Interviewer: The target is a DUF551 domain-containing protein from Pedobacter, possibly just one domain of it: MKEWISTNERLPEDQEYKLITVVNPELEYGYQIARFNTHLQEWELQEEENLSPCLKVSGWMDLPEMYLV

The starting nanobody, numbered sequentially along its chain, is: QVQLQESGGGLVQPGGSLTLSCAASGYNFKLIVSGWFRQAPGKENEGVAAILVVINKITYADSVKGRFTISRDNAKDTVYLRMNSLKPEDTAIYYCASHILSLDTLVLELYWGQGTQVTVSS

Predicted structure:
């Protein structure tokens, strides 16, 4: 069973794609897919995309293995 | 409360084409990862194609690369499998499966459709 992990509690130790929660300054939540760059200590969207500087990643969850993923 | 419904299966001659659909319905959910699987008589279930729905990242089994295409329509919560150049060995029951996030409970669970038969015979 996959569980939500707060970014305040711990960050990923691998660079696999995660399901993340993002929150804007108005405390509205969104859900995205991203991976954590463990060298730069930054969340990366797919292929050279970056999160808007106004968004904060609040939580993450490991994605389940699809057989071919 | 979320359900997956496959459609589009049938009988086709070798070299033919079919498009399968997998429509998700329910309340307050988000598709996260979807895939197509198949089971032929006397064989184990095998993965065919998968899609990380949010960012449209796709992977295929080697046996179907170049012939099958997975795609999504997020407005309809539907995932498709376009199958071209069908062969008798593609005969199977095809199942869609999705890891679906409930926005009420924030639990990510695996859901399966009921399956749709694809028969390729000369």
């Amino acid at each position: 069973m996959k569980e939500w992990i707060s970014t305040n509690e711990r960050l990923p130790e691998d660079q696999e794609y995660k399901l993340i929660t993002v929150v804007n300054p108005e405390l509205e939540y969104g859900y995205q897919i991203a991976r954590f760059n463990t060298h730069l200590q930054e969340w990366e969207l797919q292929e050279e995309e970056n999160l808007s500087p106004c968004l904060k990643v609040s939580g993450w969850m490991d994605l389940p293995e699809m057989y071919l993923v | 409360q979320v359900q997956l419904q496959e459609s589009g299966g049938g009988l086709v001659q070798p070299g033919g084409s079919l498009t399968l659909s997998c429509a998700a319905s329910g309340y307050n959910f988000k598709l996260i990862v979807s895939g197509w699987f198949r089971q032929a008589p006397g064989k184990e279930n095998e993965g065919v194609a998968a899609i990380l729905v949010v960012i449209n990242k796709i992977t295929y089994a080697d046996s179907v690369k170049g012939r099958f295409t997975i795609s999504r329509d997020n407005a309809k919560d539907t995932v498709y499998l376009r199958m071209n150049s069908l062969k008798p060995e593609d005969t199977a029951i095809y199942y869609c499966a999705s890891h679906i996030l409930s926005l009420d409970t924030l639990v990510l669970e695996l859901y399966w459709g009921q399956g749709t038969q694809v028969t390729v015979s000369s």

Designer: Every structure and binding outcome here is a computational prediction rather than a measurement.

Interviewer: How do the binder changes Ser34 to Thr, Leu52 to Ile and Leu106 to Pro affect binding?

Designer: Predicted binding is essentially unaltered, so the starting design remains the baseline. Ile52 keeps target Leu63 but loses target Ile33, while Thr34 stays peripheral. Pro106 adds packing on target Trp4 and preserves the backbone hydrogen bond to it, presumably through its carbonyl, since proline has no amide hydrogen.

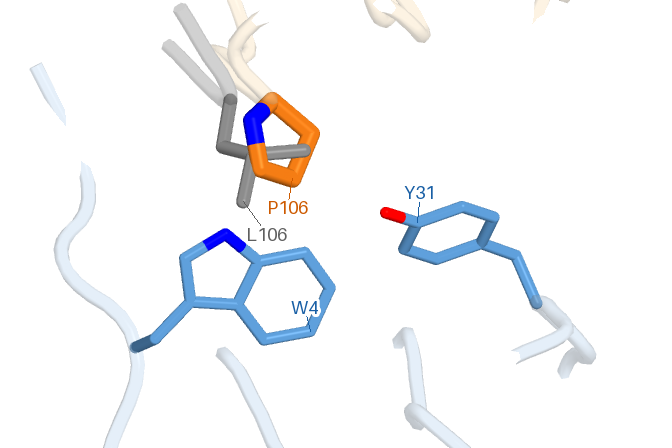
Leu106 to Pro beside target Trp4 and Tyr31, with the old side chain gray, the new one orange and target residues blue. Throughout, dashed lines are the polar contacts of just the one model drawn; the description keeps to bonds found in a majority of the models.

Interviewer: Is a mutant with Ala50 to Met and Ile55 to Val worse than the baseline?

Designer: No, the predictions are comparable, and the baseline stays. In CDR2, the smaller Val55 still reaches target Tyr17, Ile33 and Gln46. Met50 extends from target Met66 to Leu68, with no evident benefit.

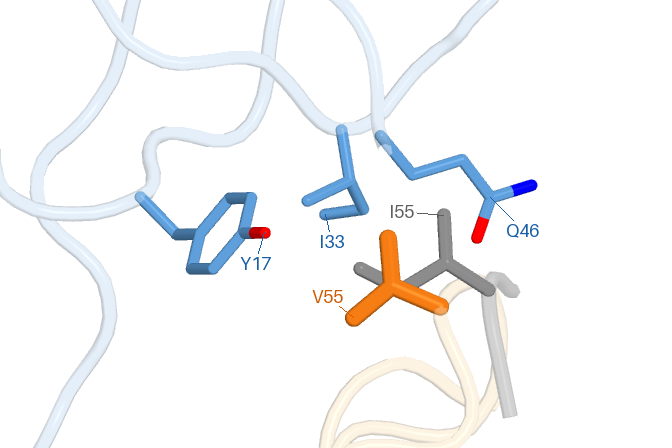
Ile55 to Val beside target Tyr17, Ile33 and Gln46.

Interviewer: If the baseline acquires Lys57 to Phe and Leu108 to Tyr, which way does binding move?

Designer: Sharply downward, the prediction says, with no reliable bound structure. Lys57 only grazes target Tyr17, whereas Leu108 in CDR3 rests on target Met61 and Pro64. That nonpolar patch may reject tyrosine's hydroxyl, though either change could be responsible.

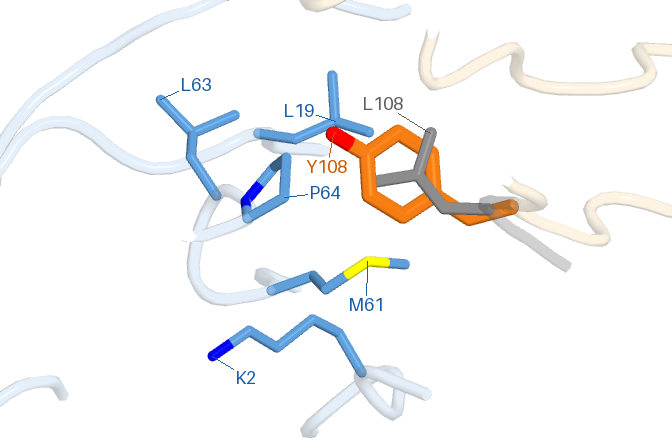
Leu108 to Tyr near target Met61, Leu63 and Pro64.

Interviewer: What is the effect of Val33 to Pro, Leu52 to Met and Val53 to Ile?

Designer: Predicted binding suffers badly, and the binder's placement becomes uncertain. In the baseline, Val33 contacts target Met66, Leu52 contacts target Ile33 and Leu63, and Val53 has no consistent partner. Proline might distort the CDR1 backbone, but its effect isn't isolated.

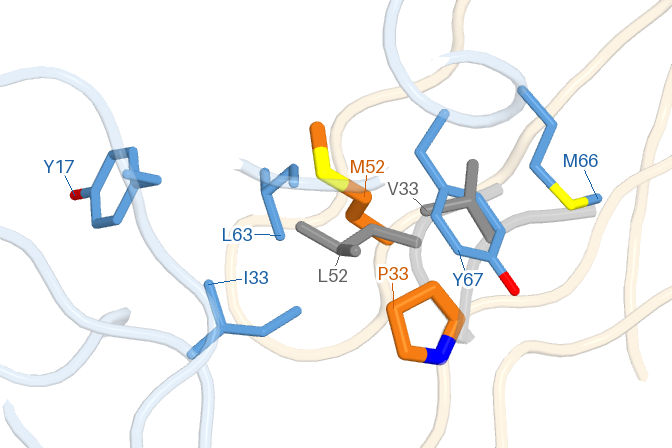
Leu52 to Met and Val33 to Pro near target Ile33, Leu63 and Met66.

Interviewer: Does combining Ile32 to Leu, Val33 to Tyr and Ile55 to Gly weaken binding?

Designer: Yes, it is predicted to, and no dependable complex emerges. Glycine removes the side chain lying against target Tyr17, Ile33 and Gln46. The other changes may disturb CDR1's fit against target Leu19 and Met66.

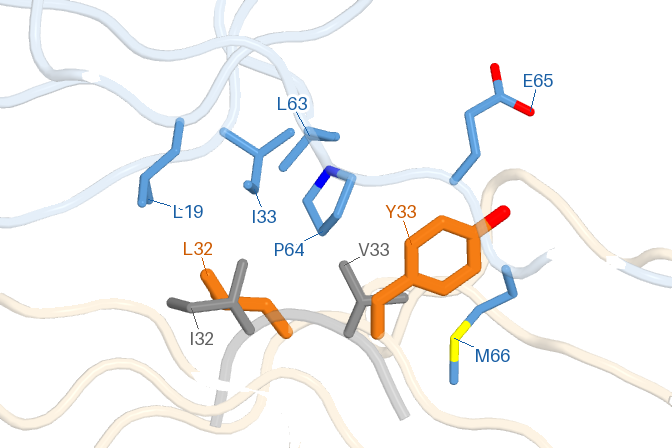
Val33 to Tyr and Ile32 to Leu near target Leu19, Pro64 and Met66.

Interviewer: Where would Gly35 to Tyr and Leu101 to Ser take binding?

Designer: Far downward, most likely, with no convincing modelled complex. Serine gives up Leu101's hydrophobic contact with target Trp4 and Tyr31. Tyrosine may also be too bulky where Gly35 skims target Met66.

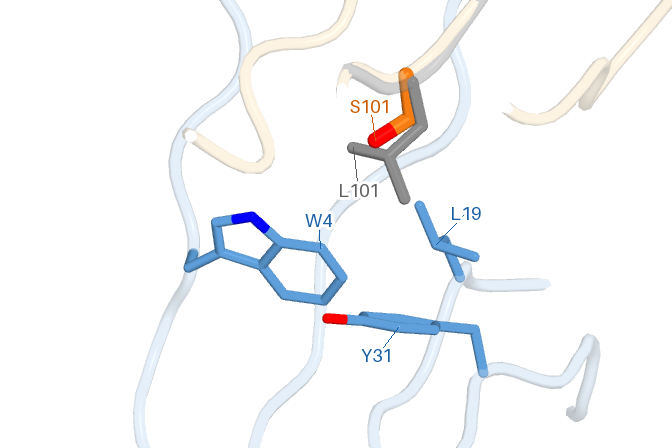
Leu101 to Ser, overlaid on the baseline's pose, near target Trp4, Leu19 and Tyr31.

Interviewer: Characterise the effect of Ser34 to Asn, Leu52 to Pro and Thr59 to Gln.

Designer: Predicted binding hardly moves, so the baseline stands. Pro52 lets go of the target, Gln59 loosens the contact with target Leu68, and Asn34 stays marginal. Binder residues 54 and 55 lose contacts too. Perhaps compensating, binder Ile32 and Val33 gain target Pro64, and Val53 gains target Ile33.

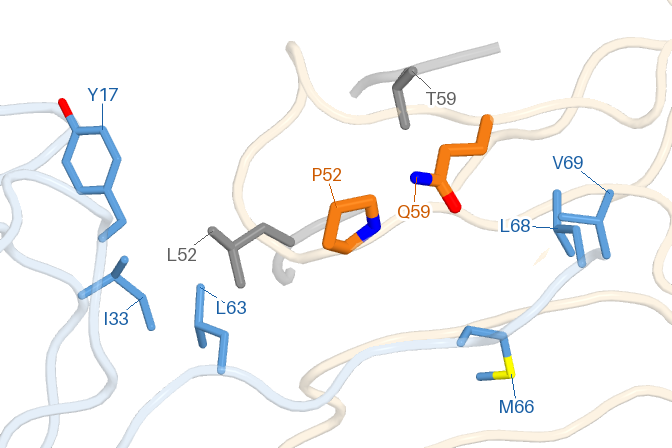
Leu52 to Pro and Thr59 to Gln near target Ile33, Leu63 and Leu68.

Interviewer: Is a mutant with Ile32 to Glu, Leu103 to Gln and Leu106 to Arg a weaker binder?

Designer: Yes, far weaker in the prediction, with no trustworthy binding position. Ile32 normally meets target Leu19, and both leucines meet target Tyr31. Polar or charged replacements are costly to strip of water, which probably makes them poor partners for these surfaces.

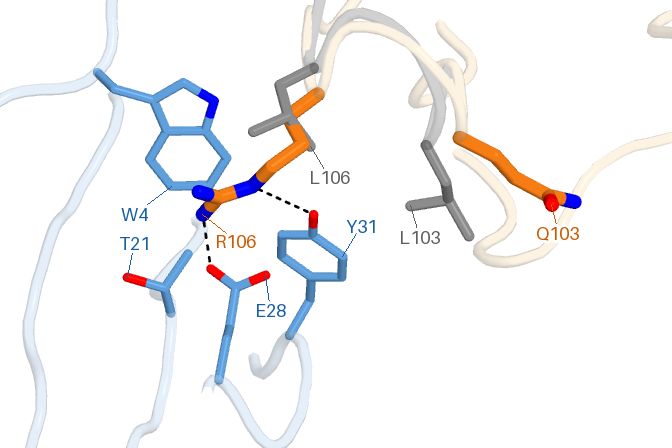
Leu106 to Arg and Leu103 to Gln near target Trp4 and Tyr31.

Interviewer: Suppose the baseline takes Ile55 to Tyr, Lys57 to Asn and Leu103 to Tyr. Which way does binding go?

Designer: Downward, by prediction. Tyr103 retains target Tyr31, and Asn57 merely brushes target Met66. Tyr55 loses target Ile33, and binder Ala50 loses target Met66. A flat ring may fit position 55 less well than a branched side chain.

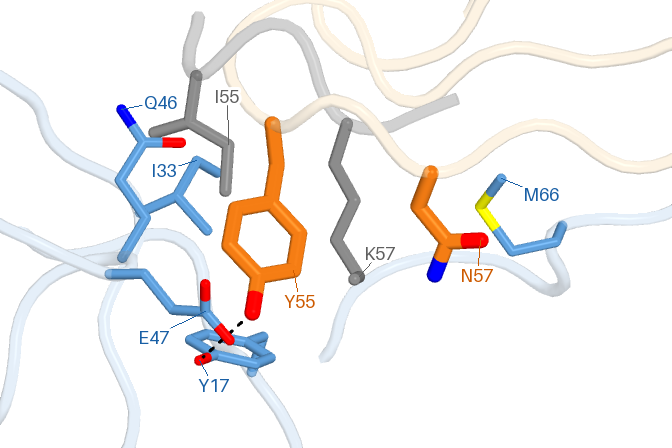
Ile55 to Tyr and Lys57 to Asn near target Tyr17, Ile33, Gln46 and Met66.

Interviewer: What do Leu52 to Met and Ser98 to Lys do?

Designer: Predicted binding improves, and this mutant becomes the baseline. Met52 keeps target Leu63 but drops Ile33, while Lys98, like serine, scarcely reaches target Met66. The gain may be indirect: binder Ile32 and Val33 settle on target Pro64, and Val54's backbone hydrogen-bonds to target Gln46. That apparently outweighs contacts lost by binder Ile55 and Leu106.

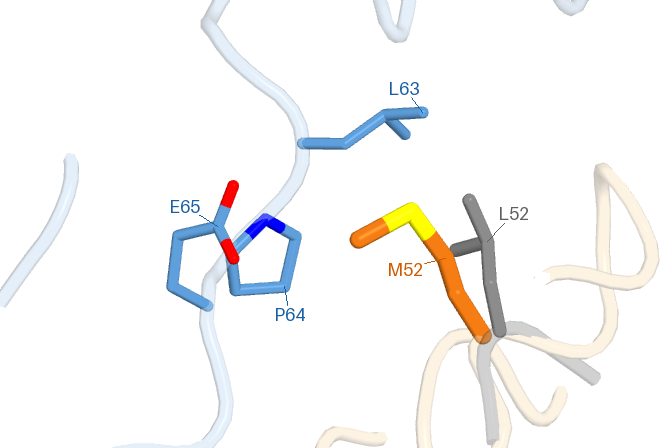
Leu52 to Met, with the old binder overlaid on the new pose, beside target Leu63, Pro64 and Glu65.

Interviewer: Is binding worse with Lys30 to Leu and Ser34 to Val?

Designer: Yes, it is predicted to be much worse. Leu30 still meets target Tyr31, but Val34 has no lasting contact and the binder shifts. Its Ile32 and Val33 lose target Pro64, which may matter, although the contacts don't reveal what triggers the shift.

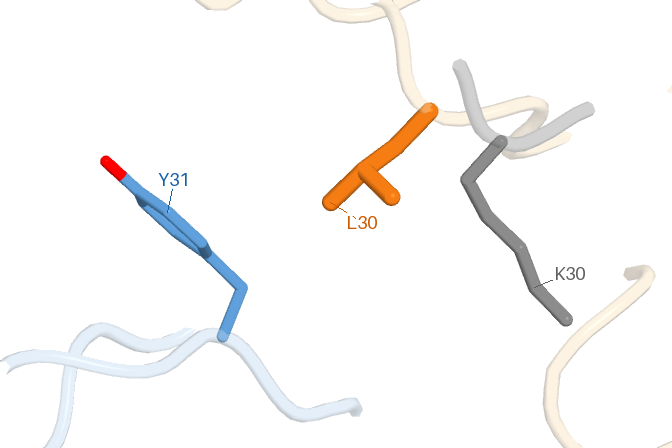
Lys30 to Leu beside target Tyr31.

Interviewer: Which direction would Lys30 to Tyr and Met52 to Val push binding?

Designer: Probably nowhere: the prediction is flat, and neither change is kept. Tyr30 trades target Tyr31 for Leu19, and the shorter Val52 hardly reaches target Leu63. New packing of binder Leu101 on target Trp4 and Leu106 on target Tyr31 may offset that.

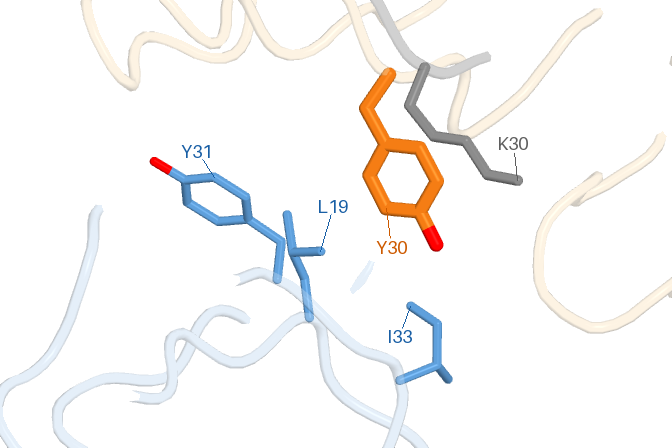
Lys30 to Tyr near target Leu19, Tyr31 and Ile33.

Interviewer: Describe the effect of Ser34 to Glu and Val54 to Trp.

Designer: Predicted binding suffers. Trp54 keeps target Ile33 and the backbone bond to Gln46, but both it and binder Ile55 lose target Leu63, suggesting the ring fits poorly. Glu34 only grazes target Tyr67. Other binder residues gain Tyr67 or lose Met66 on the target.

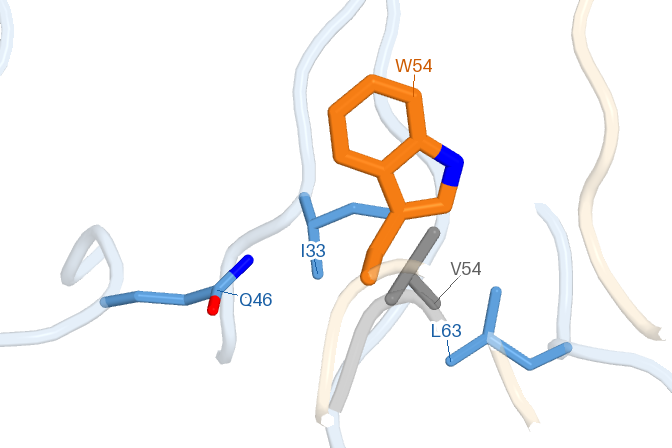
Val54 to Trp beside target Ile33, Gln46 and Leu63.

Interviewer: Does a mutant with Leu103 to Asp and Leu106 to Met fall below the baseline?

Designer: Yes, its predicted binding is weaker. Met106 keeps the packing and backbone bond with target Trp4 and adds Tyr31, but Asp103 almost loses that tyrosine. The likelier culprit is the short, charged aspartate, which covers an aromatic ring poorly.

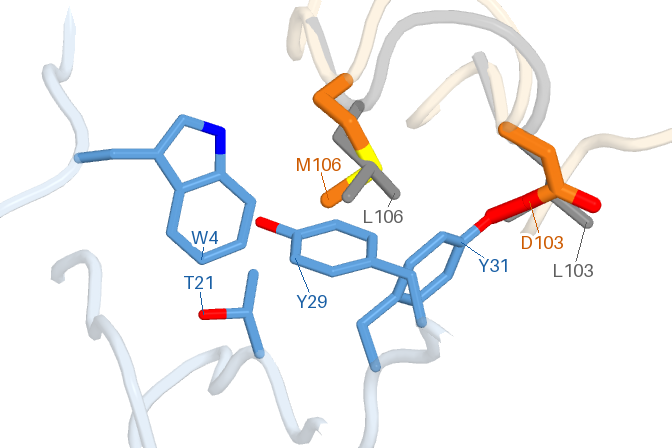
Leu106 to Met and Leu103 to Asp near target Trp4 and Tyr31.

Interviewer: With Gly35 to Val, Leu101 to Asn and Leu108 to Trp, where does binding head?

Designer: Steeply down in the prediction, with no credible complex. Asparagine removes a hydrophobic partner for target Tyr31, and tryptophan may crowd target Met61 and Pro64. Both mutants that enlarge Gly35 also make position 101 polar, so those effects can't be separated.

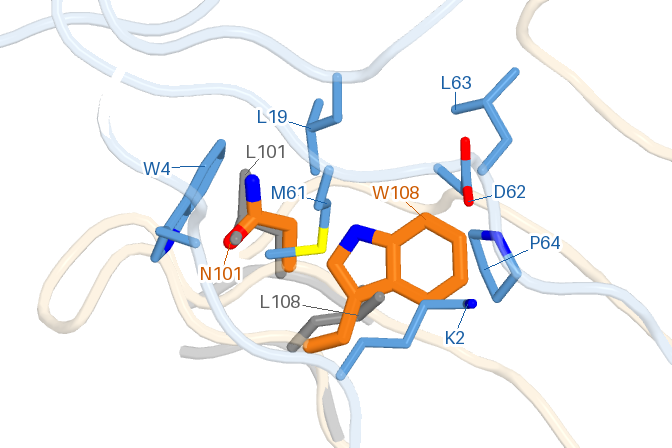
Leu108 to Trp and Leu101 to Asn, overlaid on the baseline's pose, near target Trp4, Leu19, Met61 and Pro64.

Interviewer: How does binding respond to Val33 to Leu and Leu106 to Met?

Designer: It is predicted to improve, making this the new baseline. Leu33 retains target Pro64 and Met66 and adds both packing and a backbone hydrogen bond with Tyr67. Binder Met52 gains target Pro64 and Met66, while binder Phe37, Ala50 and Ala97 release that methionine. Met106 simply preserves the contacts with target Trp4, so Leu33's longer reach is the more plausible cause, though not an isolated one.

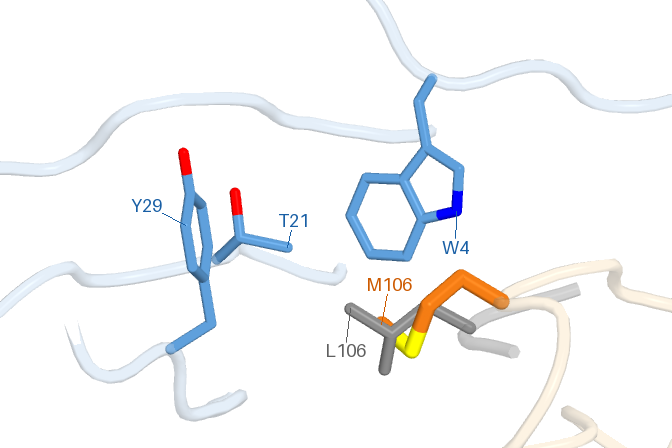
Leu106 to Met near target Trp4, Thr21 and Tyr29.

Interviewer: Is a mutant with Ile55 to Trp and Ile58 to Asn worse?

Designer: Yes, according to the prediction. Trp55 exchanges target Tyr17 for Gln46, and Asn58 loses a faint contact with target Met66. Binder Met52 comes off target Leu63 and Pro64, and Val54's backbone bond disappears, suggesting that the large ring displaces CDR2.

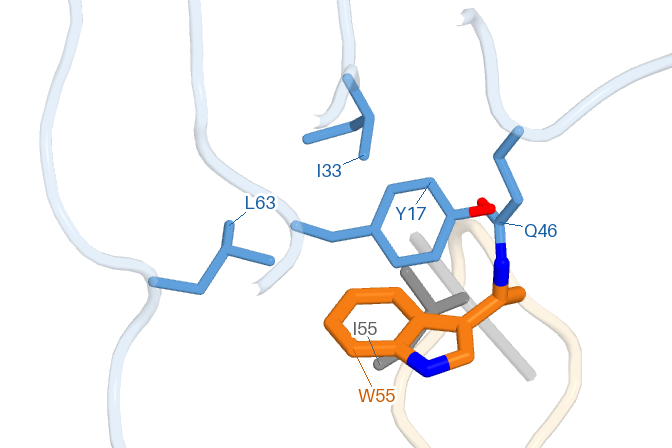
Ile55 to Trp near target Tyr17, Gln46 and Leu63.

Interviewer: If the baseline gains Lys30 to Phe and Val54 to Tyr, how does binding move?

Designer: Downward, the prediction suggests, even though Phe30 adds target Leu19. Tyr54 keeps valine's contacts with target Ile33 and Gln46, but binder Met52 loses target Pro64 and Ile55 loses target Leu63. As with tryptophan, a ring at 54 may unsettle its neighbours.

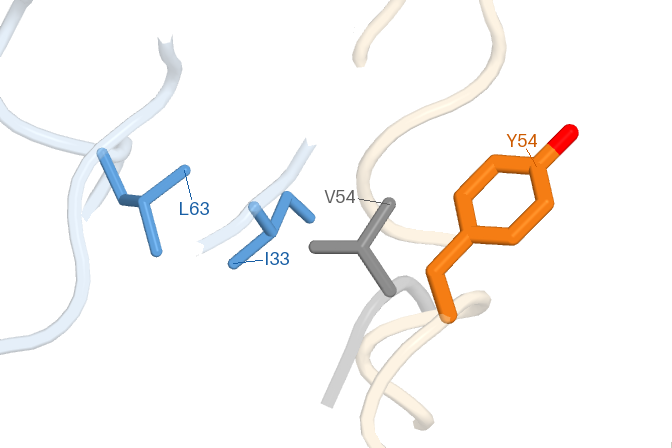
Val54 to Tyr beside target Ile33 and Leu63.

Interviewer: What is the effect of Lys98 to Ser, Ile100 to Val and Leu108 to Phe?

Designer: Predicted binding improves, and all three changes are kept. Phe108 retains target Lys2, Met61 and Pro64 and adds Leu19 and Leu63, while binder Leu101 also gains target Leu19. Ser98 gives up a backbone bond to target Tyr67, and position 100 still has no stable contact. Phenylalanine probably fills the hydrophobic patch better, without tyrosine's hydroxyl or tryptophan's bulk, though none of these rings is tested alone.

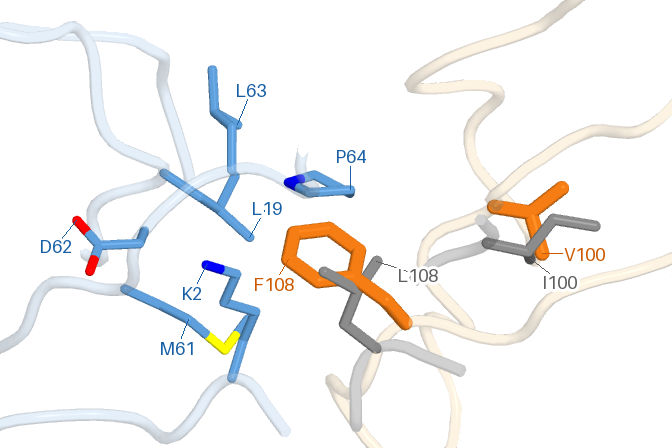
Leu108 to Phe and Ile100 to Val near target Lys2, Leu19, Met61, Leu63 and Pro64.

Interviewer: Which design is best overall?

Designer: That mutant, with a confidently modelled interface and far better predicted binding than the start. It carries Val33 to Leu, Leu52 to Met, Ile100 to Val, Leu106 to Met and Leu108 to Phe, with position 98 back to serine.

Its sequence is: QVQLQESGGGLVQPGGSLTLSCAASGYNFKLILSGWFRQAPGKENEGVAAIMVVINKITYADSVKGRFTISRDNAKDTVYLRMNSLKPEDTAIYYCASHVLSLDTMVFELYWGQGTQVTVSS

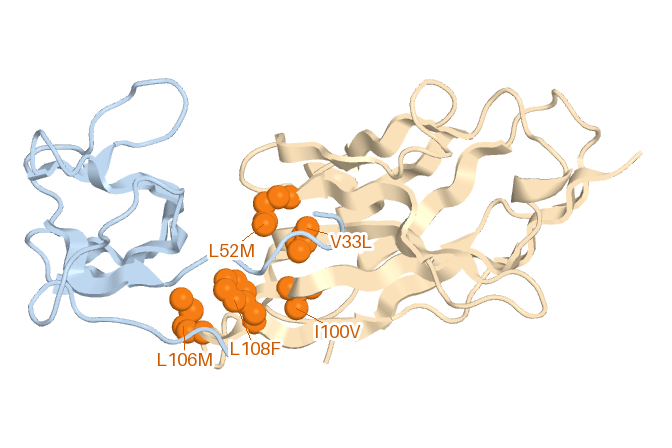
The final complex, with the target pale blue, the binder pale orange and side chains differing from the start as orange spheres.

Interviewer: What does this target want from a binder?

Designer: The predictions favor hydrophobic coverage of the target's loop from Leu63 to Tyr67. Binder Ile32, Leu33 and Met52 supply it, helped by framework Phe37, while Leu33 and His99 hydrogen-bond to target Tyr67. Phenylalanine at binder position 108 spans target Leu19, Met61, Leu63 and Pro64.

They also favor compact aliphatic side chains at binder positions 54 and 55, near target Tyr17, Ile33 and Leu63, and leucines at 101 and 103 against target Leu19 and Tyr31. Position 106 accepts leucine, proline or methionine, each keeping the backbone bond to target Trp4.

They disfavor polar replacements at binder positions 32, 101, 103 and 106, aromatic rings at 54 and 55, proline or tyrosine at 33, tyrosine or tryptophan at 108, and enlarging Gly35. Every mutant combines changes, so these individual preferences remain inferences.